Tuning a nanobody against a DUF1801 protein

The target was a DUF1801 domain-containing protein from Nocardioides: MARKFADVESYLASFPDDVRAVLEAVRRAVLRAVPDAEETIAYDMPTYRLDGTALVHFAGWTTFVSLYPMPVFEGALETELAAYRATRGTGRFPLDRPIPYDLIEQVVRAMAAARS

The starting nanobody, numbered straight along its chain, was: QVQLVESGGGLVQAGGSLRLSCAASGSTSNVLVTGWYRQAPGKERELVAAIFDDSLKYYADSVKGRFTISRDNAKNTVYLQMNSLKPEDTAVYYCNFEKYNPYSKDFRSRDYWGKGTPVTVSS

Here is the predicted structure of the unmutated complex.
């Protein structure tokens, strides 16, 4: 598969410094949740796989960072996620306000735990 | 279980247009991400365009401004409008779905690929 970015590092390098710093922090949050995931590129965006299947993608856009998929949860976690929910199971985190890195880590950790 | 059927390929002269369609069997499937890829003879398959959620679109630099991806959610069908075609666009075009049920407890995504539709652009 020919890809525009060879790896996540080259993907991150394609962004301006301020957006790149945000995306690097999102990357760290994902890896804290799933340190054993295979980090790769799919659809020209950072992709994390467990057991040979994709768990989550993230990407930088003009005004937000996307997290895909962001499933529906129950209880307090879903209450916090509701403000970030877009269509088709996508989360959008606006760049004009603080990115909730701990919330992102919680989502990814919950997704990974449900697979076991 | 899910099959993707591409259509709309064929032979066209440079400067012409084609519209590719990608329809899923089992129209109750939830399609989360769709990509159009192409593979020219002797080359690796490459991403051409993708559509995420209902509005986010990606285009490879080589096709930006000429190709448009769109989705008809009622028909569970994704289109690739290809305008101002060039001989270097000659390839087999494949659609790909990443399918995910946001209410599934296993949270797994699955990839599905079509068989491909050939496009030939002659001088």
């Amino acid at each position: 598969m020919a890809r525009k970015f060879a790896d996540v590092e080259s993907y991150l390098a394609s962004f301006p410094d301020d957006v790149r710093a945000v995306l690097e922090a999102v990357r760290r949050a994902v890896l804290r949740a799933v340190p054993d995931a295979e980090e790769t590129i799919a659809y020209d965006m950072p992709t994390y796989r467990l057991d040979g299947t994709a768990l989550v993608h993230f990407a930088g856009w003009t005004t937000f960072v996307s997290l895909y998929p962001m499933p529906v949860f129950e209880g307090a976690l879903e209450t916090e996620l509701a403000a970030y929910r877009a269509t088709r199971g996508t989360g959008r985190f606006p760049l004009d306000r603080p990115i909730p890195y701990d919330l992102i880590e919680q989502v990814v950790r919950a997704m990974a735990a449900a697979r076991s | 279980q899910v099959q993707l059927v591409e259509s709309g390929g064929g032979l066209v002269q440079a400067g012409g247009s084609l519209r590719l369609s990608c329809a899923a069997s089992g129209s109750t499937s939830n399609v989360l991400v769709t990509g159009w890829y192409r593979q020219a003879p002797g080359k690796e398959r490459e991403l051409v365009a993708a559509i995420f959620d209902d509005s986010l679109k990606y285009y490879a630099d080589s096709v930006k401004g000429r190709f448009t991806i769109s989705r008809d959610n009622a028909k569970n069908t994704v289109y690739l409008q290809m305008n101002s075609l060039k001989p270097e666009d000659t390839a087999v075009y494949y659609c790909n779905f990443e399918k995910y049920n946001p209410y599934s407890k296993d949270f797994r995504s699955r990839d599905y690929w079509g068989k491909g539709t050939p496009v030939t652009v002659s001088s």

All structures and changes in binding described here were computational predictions, with nothing measured at the bench.

The first mutant combined L32R and A50G. The nanobody's Leu32, in CDR1, only grazed the target's Arg88, and Ala50, in CDR2, had no consistent partner. It ranked far lower than the starting design, our initial baseline. No reliable pose emerged, so contacts could not explain the drop. Arginine may have been unwelcome near Arg88, or glycine may have loosened the nanobody's strand.

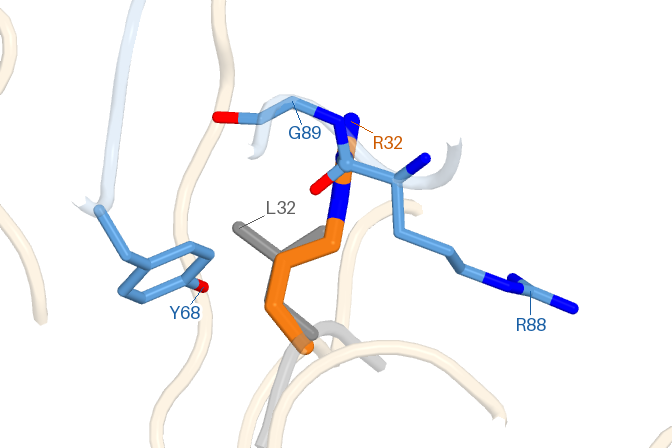
L32R near target Tyr68, Arg88 and Gly89, with the old side chain gray, the new one orange and target residues blue. These views use one predicted model apiece and draw its polar contacts as dashes; the discussion ignores those that don't recur across predictions.

Next came L32K with F52Y. Phe52, in CDR2, lay against the target's Tyr43, Met45 and Trp61. Predicted affinity fell. Lys32 reached the target's Tyr68 and Pro69, while Tyr52 kept the old packing and added Tyr68 and a hydrogen bond to the Tyr43 backbone. Elsewhere, contacts with the target's Asp44, Arg88 and Arg92 were lost, so the local gains may have come at the expense of the wider fit.

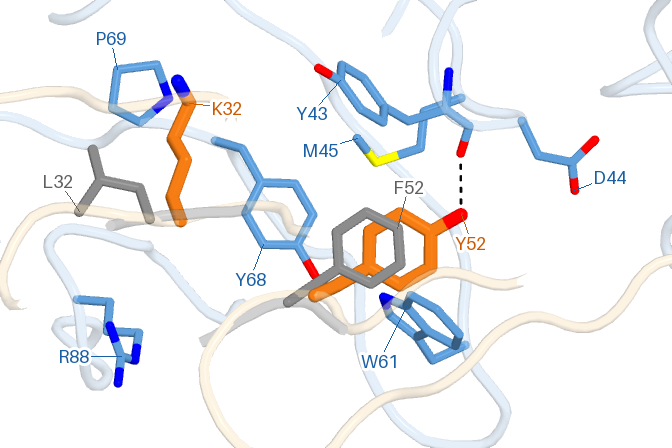
F52Y and L32K with target Tyr43, Met45, Trp61, Tyr68 and Pro69.

L32R was then tried alone, again replacing the leucine that brushed Arg88. This mutant ranked lower, though less severely than with A50G, suggesting that the glycine had added to the damage. Arg32 rested on the target's Tyr68, and the nanobody's Asp54 lost its hydrogen bond to target Thr87. A long, charged side chain seemed a poor match here.

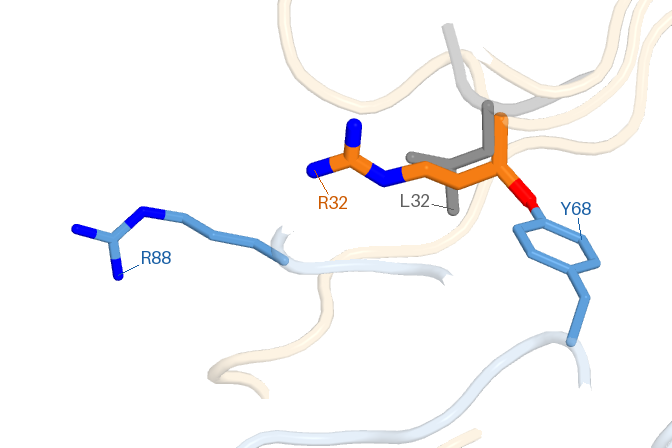
L32R with target Tyr68 and Arg88.

F52M replaced the ring that sat against the target's Tyr43, Met45 and Trp61. Predicted affinity rose, and this became the baseline. Met52 packed against Met45 and Tyr68, and its neighbors changed partners. The nanobody's Asp53 traded a salt bridge with target Arg92 for hydrogen bonds to Thr87 and Thr90, while Asp54 left Thr87 and Arg88 and bonded to Tyr68. Methionine is hydrophobic but flexible, and probably let CDR2 settle in a way a rigid ring did not.

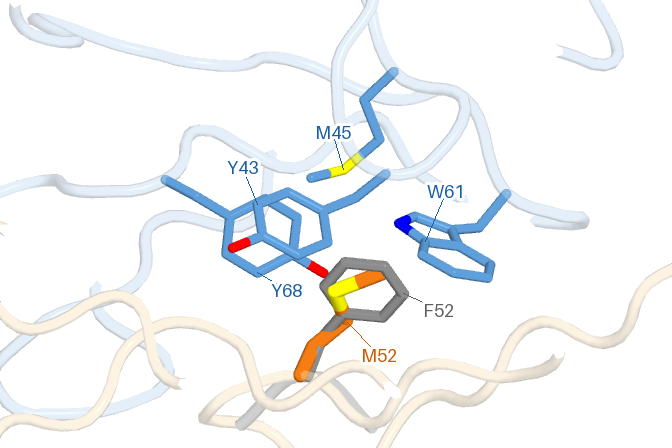
F52M with target Tyr43, Met45, Trp61 and Tyr68.

Y100F removed a hydroxyl in CDR3, where Tyr100 touched the target's Pro69 and Gly89 and hydrogen-bonded to the backbone of Arg88 and Gly89. The mutant ranked higher and was carried forward. Phe100 lay against the target's Pro69, Pro71 and Met111, and the nanobody's Pro102 gained a backbone hydrogen bond with target Val72. Freed of its polar tether, the ring apparently found a better seat on this nonpolar patch.

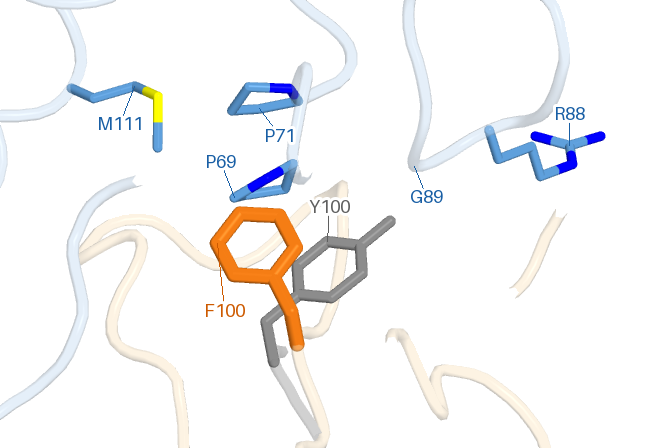
Y100F with target Pro69, Pro71, Arg88, Gly89 and Met111.

Y58N and D111E arrived together. Tyr58, in CDR2, packed against and hydrogen-bonded to the target's Asp44, while Asp111, in CDR3, barely reached the target's Tyr43 and Arg49. Predicted affinity rose, and both joined the baseline. Asn58 stayed against Asp44 and bonded to the Tyr43 backbone. The nanobody's Ala50 now met Tyr43 too, although framework contacts with target Met1 were lost. Glu111 remained peripheral. The smaller residue at 58 may have allowed a closer approach, but neither mutation was tested alone.

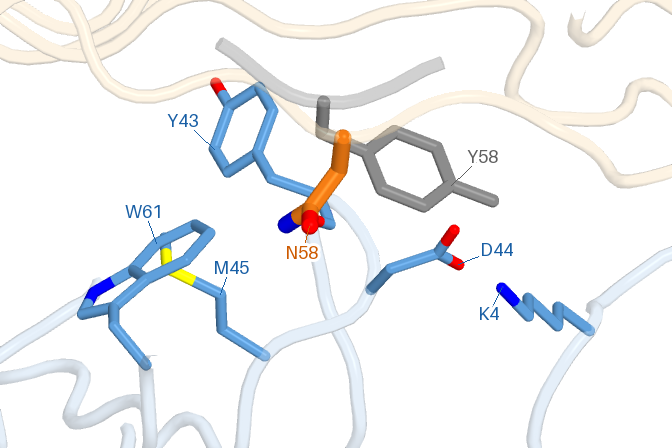
Y58N with target Tyr43, Asp44, Met45 and Trp61.

D53S shortened the CDR2 aspartate that hydrogen-bonded to the target's Thr87 and Thr90. The ranking held steady, and the baseline was kept. Ser53 retained only the bond to Thr90, suggesting that a small polar group could do the job without a charge.

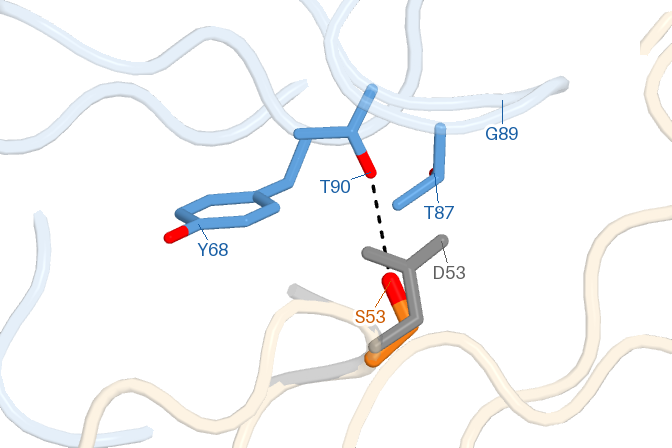
D53S with target Tyr68, Thr87, Gly89 and Thr90.

L32Y put a ring in place of the leucine, which by now packed against the target's Tyr68 and Pro69. This one ranked lower. Tyr32 kept those partners and reached target His57, but the nanobody's Glu98 lost its packing on His57 and turned toward Tyr43, and Phe100 slipped off target Met111. Like arginine and lysine, tyrosine may have been too long or too polar for this space.

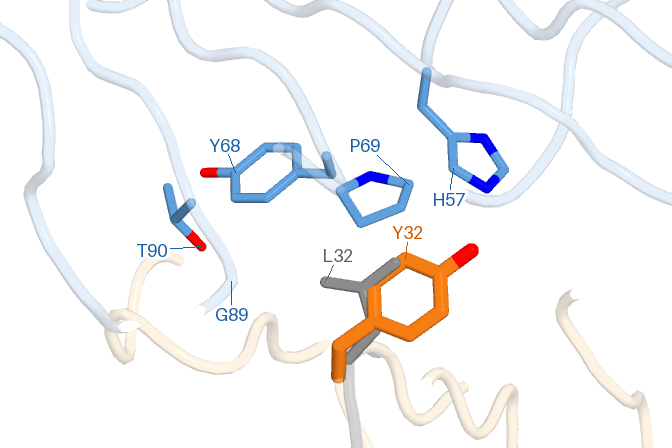
L32Y with target His57, Tyr68 and Pro69.

The following mutant paired L32Y with D53S, altering both the leucine on the target's Tyr68 and Pro69 and the aspartate on Thr87 and Thr90. Predicted affinity fell. Tyr32 brought the same rearrangement as before, and Ser53 again held only Thr90. Since D53S alone had been neutral, the tyrosine was the likely cause.

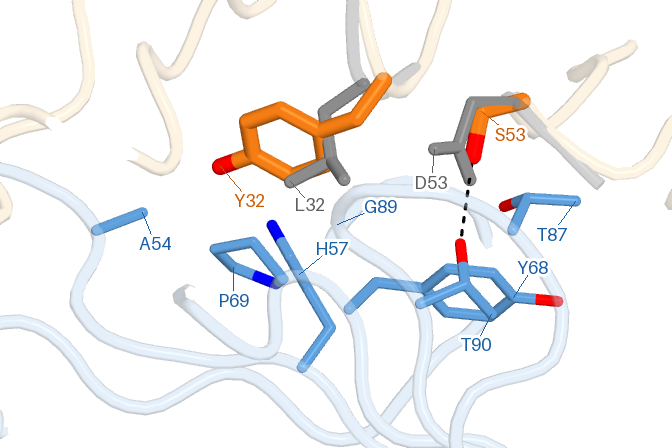
L32Y and D53S with target His57, Tyr68, Pro69, Thr87 and Thr90.

S104V changed a CDR3 serine that had no regular contact with the target. Predicted affinity stayed about level, and the mutation was not kept. Valine found no partner either. Phe100 lost target Met111 here too, so that loss alone did not necessarily lower a ranking.

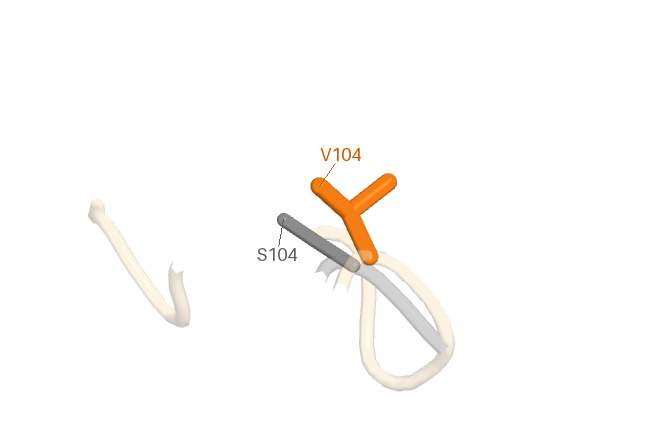
S104V, with no target residue close enough to draw.

V33W was combined with D54Y. Val33, in CDR1, touched the target's Tyr43. Asp54, in CDR2, now hydrogen-bonded to the target's Tyr68, packed against Thr90, and held Arg92 through a salt bridge and its own backbone. The mutant ranked far lower. Trp33 spread across Tyr43, Met45, Trp61 and Tyr68, but Met52 lost target Met45, and Tyr54 had no steady partner. Crowding by tryptophan, loss of the aspartate's network, or both could have been responsible.

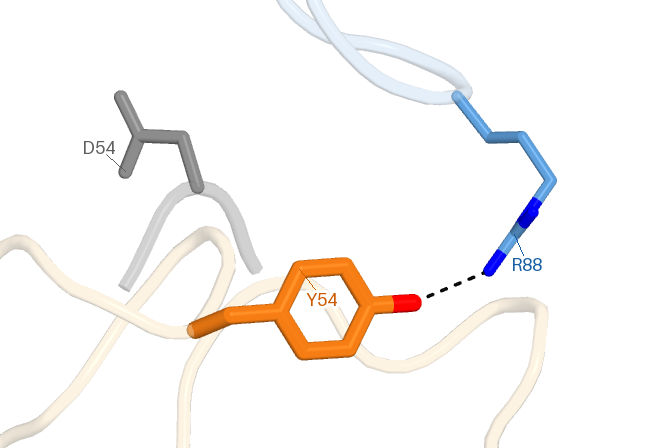
D54Y near target Arg88, with the old binder laid onto the new pose.

D54N with Y103S removed the charge facing the target's Arg92 and a CDR3 ring that rested on the target's Val72 and Arg88. Predicted affinity fell sharply. The nanobody adopted a different pose, with Asn54 against the target's Leu55 and Pro69 and Ser103 out of contact. Asparagine has roughly aspartate's shape, which hinted that charge mattered, though losing the ring could also have unseated the binder.

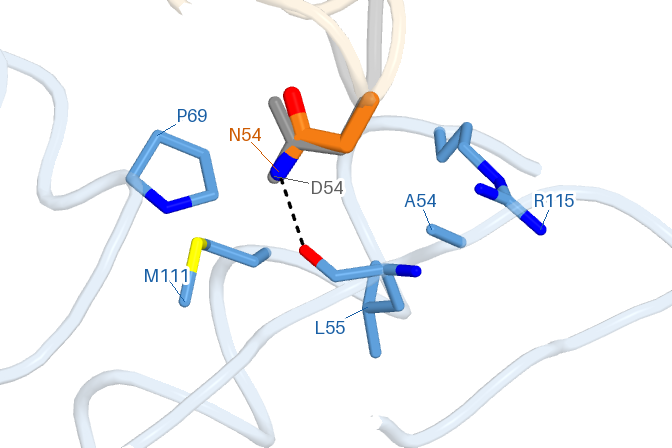
D54N with target Ala54, Leu55 and Pro69, the old binder laid onto the new pose.

V31I enlarged a CDR1 residue that had no steady hold on the target. It ranked about the same, leaving the baseline in place. Ile31 also stayed clear, so the extra carbon presumably had nothing to pack against.

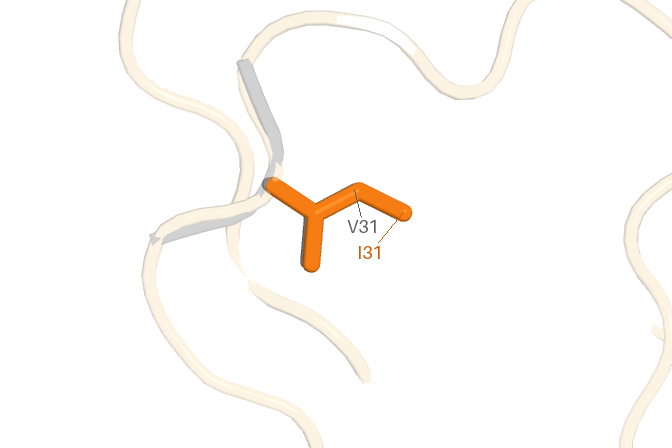
V31I, with no target residue within drawing range.

D54H and F107I changed the aspartate paired with target Arg92 and a CDR3 phenylalanine nestled among the target's Pro71, Phe73, Met111 and Ala114. The result ranked far lower. His54 made no lasting contact, and Ile107 kept only Met111. The nanobody's Asp53 picked up the salt bridge to Arg92, evidently without making up the difference. Both the polar network and the hydrophobic packing had thinned, and either could have contributed.

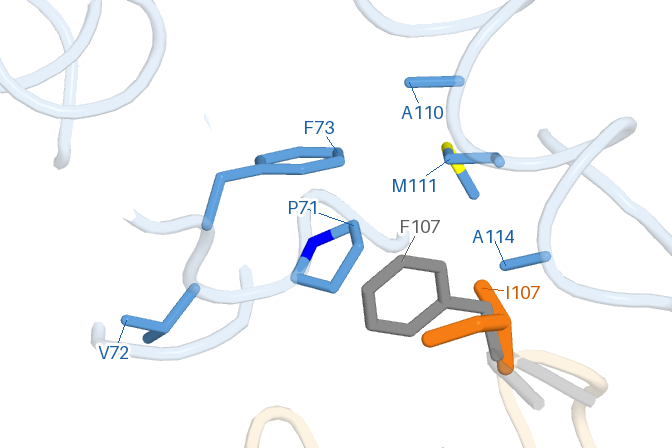
F107I with target Pro71, Phe73, Met111 and Ala114.

Another mutant joined D54S to S109T. Asp54 held the target's Tyr68 and Arg92, while Ser109, in CDR3, hydrogen-bonded to the backbone of target Ala54. Predicted affinity dropped steeply. The pose shifted, Ser54 landed against target Leu55, and Thr109 lost hold of the target. Serine could not form the salt bridge, and threonine's extra methyl may also have interfered.

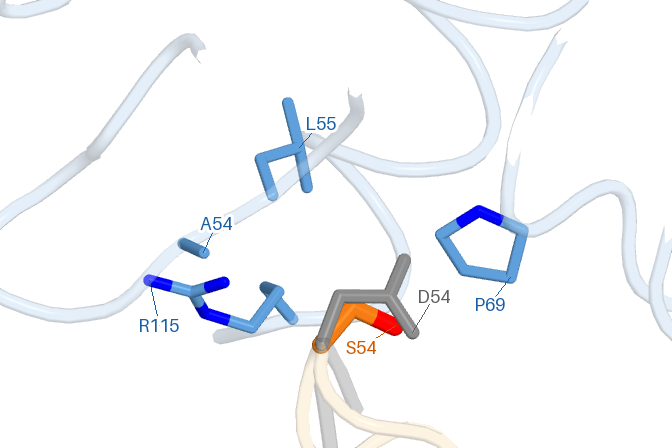
D54S with target Ala54, Leu55 and Pro69, the old binder laid onto the new pose.

D54L came with E111K, replacing the partner of the target's Tyr68 and Arg92 and reversing a charge on the fringe of the target's Tyr43 and Arg49. This mutant ranked far lower. Leu54 had no stable contact, and Lys111 put a positive charge near Arg49, where repulsion was plausible. Every replacement of Asp54 had accompanied a large fall, pointing to that aspartate as an anchor, although each came with a second mutation.

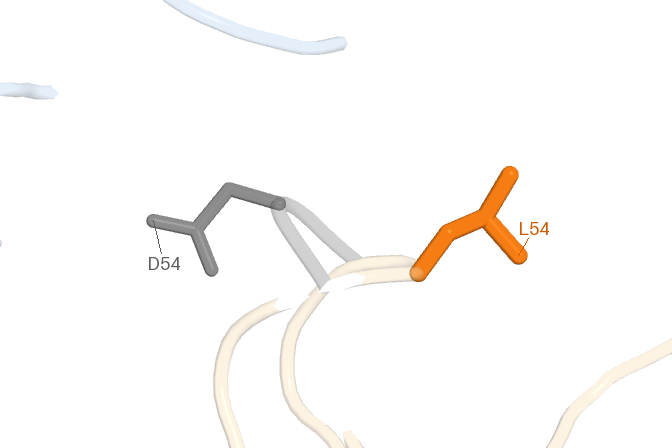
D54L, with the old binder laid onto the new pose and no target residue near enough to draw.

K57T altered a CDR2 lysine that just skimmed the target's Trp61. Predicted affinity was essentially unchanged, and the baseline stood. Thr57 was equally marginal, so this side chain probably contributed little.

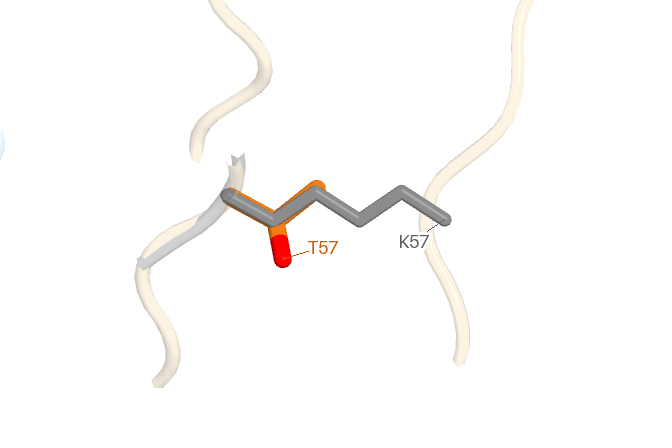
K57T, with no target residue close enough to show.

The best design therefore carried F52M, Y58N, Y100F and D111E. It ranked far higher than the start, with a confidently predicted interface.

Its sequence was: QVQLVESGGGLVQAGGSLRLSCAASGSTSNVLVTGWYRQAPGKERELVAAIMDDSLKNYADSVKGRFTISRDNAKNTVYLQMNSLKPEDTAVYYCNFEKFNPYSKDFRSREYWGKGTPVTVSS

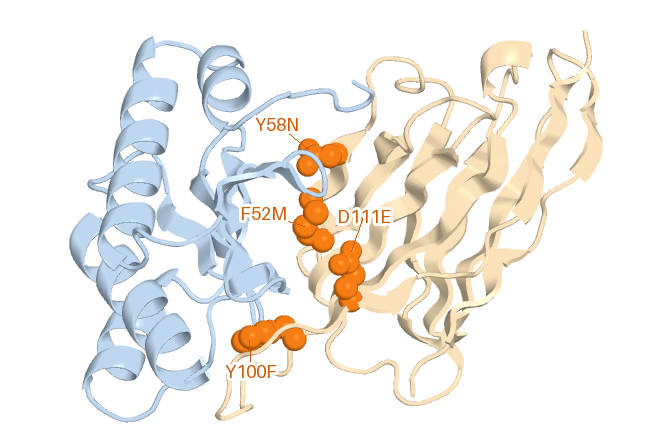
The final complex, with the target pale blue, the nanobody pale orange and side chains that differ from the start as orange spheres.

So what did this target want from a binder? In CDR2, the predictions favored flexible, hydrophobic Met52 against the target's Met45, Trp61 and Tyr68, beside negatively charged Asp54 engaging Tyr68 and Arg92. A small polar residue sufficed at binder position 53. Asn58, at the target's Tyr43 and Asp44, was favored together with Glu111. In CDR3, they favored a nonpolar ring at 100, with Phe107 retained alongside, covering the target's patch of Pro69, Pro71, Phe73, Met111 and Ala114.

The predictions argued against long charged or aromatic replacements for the binder's Leu32 and, less directly, against giving up Asp54. Mutations at binder positions 33, 50, 103, 107 and 109, and lysine at 111, appeared only in pairs that ranked far lower, so they remained suspect but unproven. The substitutions tried at 31, 57 and 104, on or beyond the edge of the interface, made little predicted difference.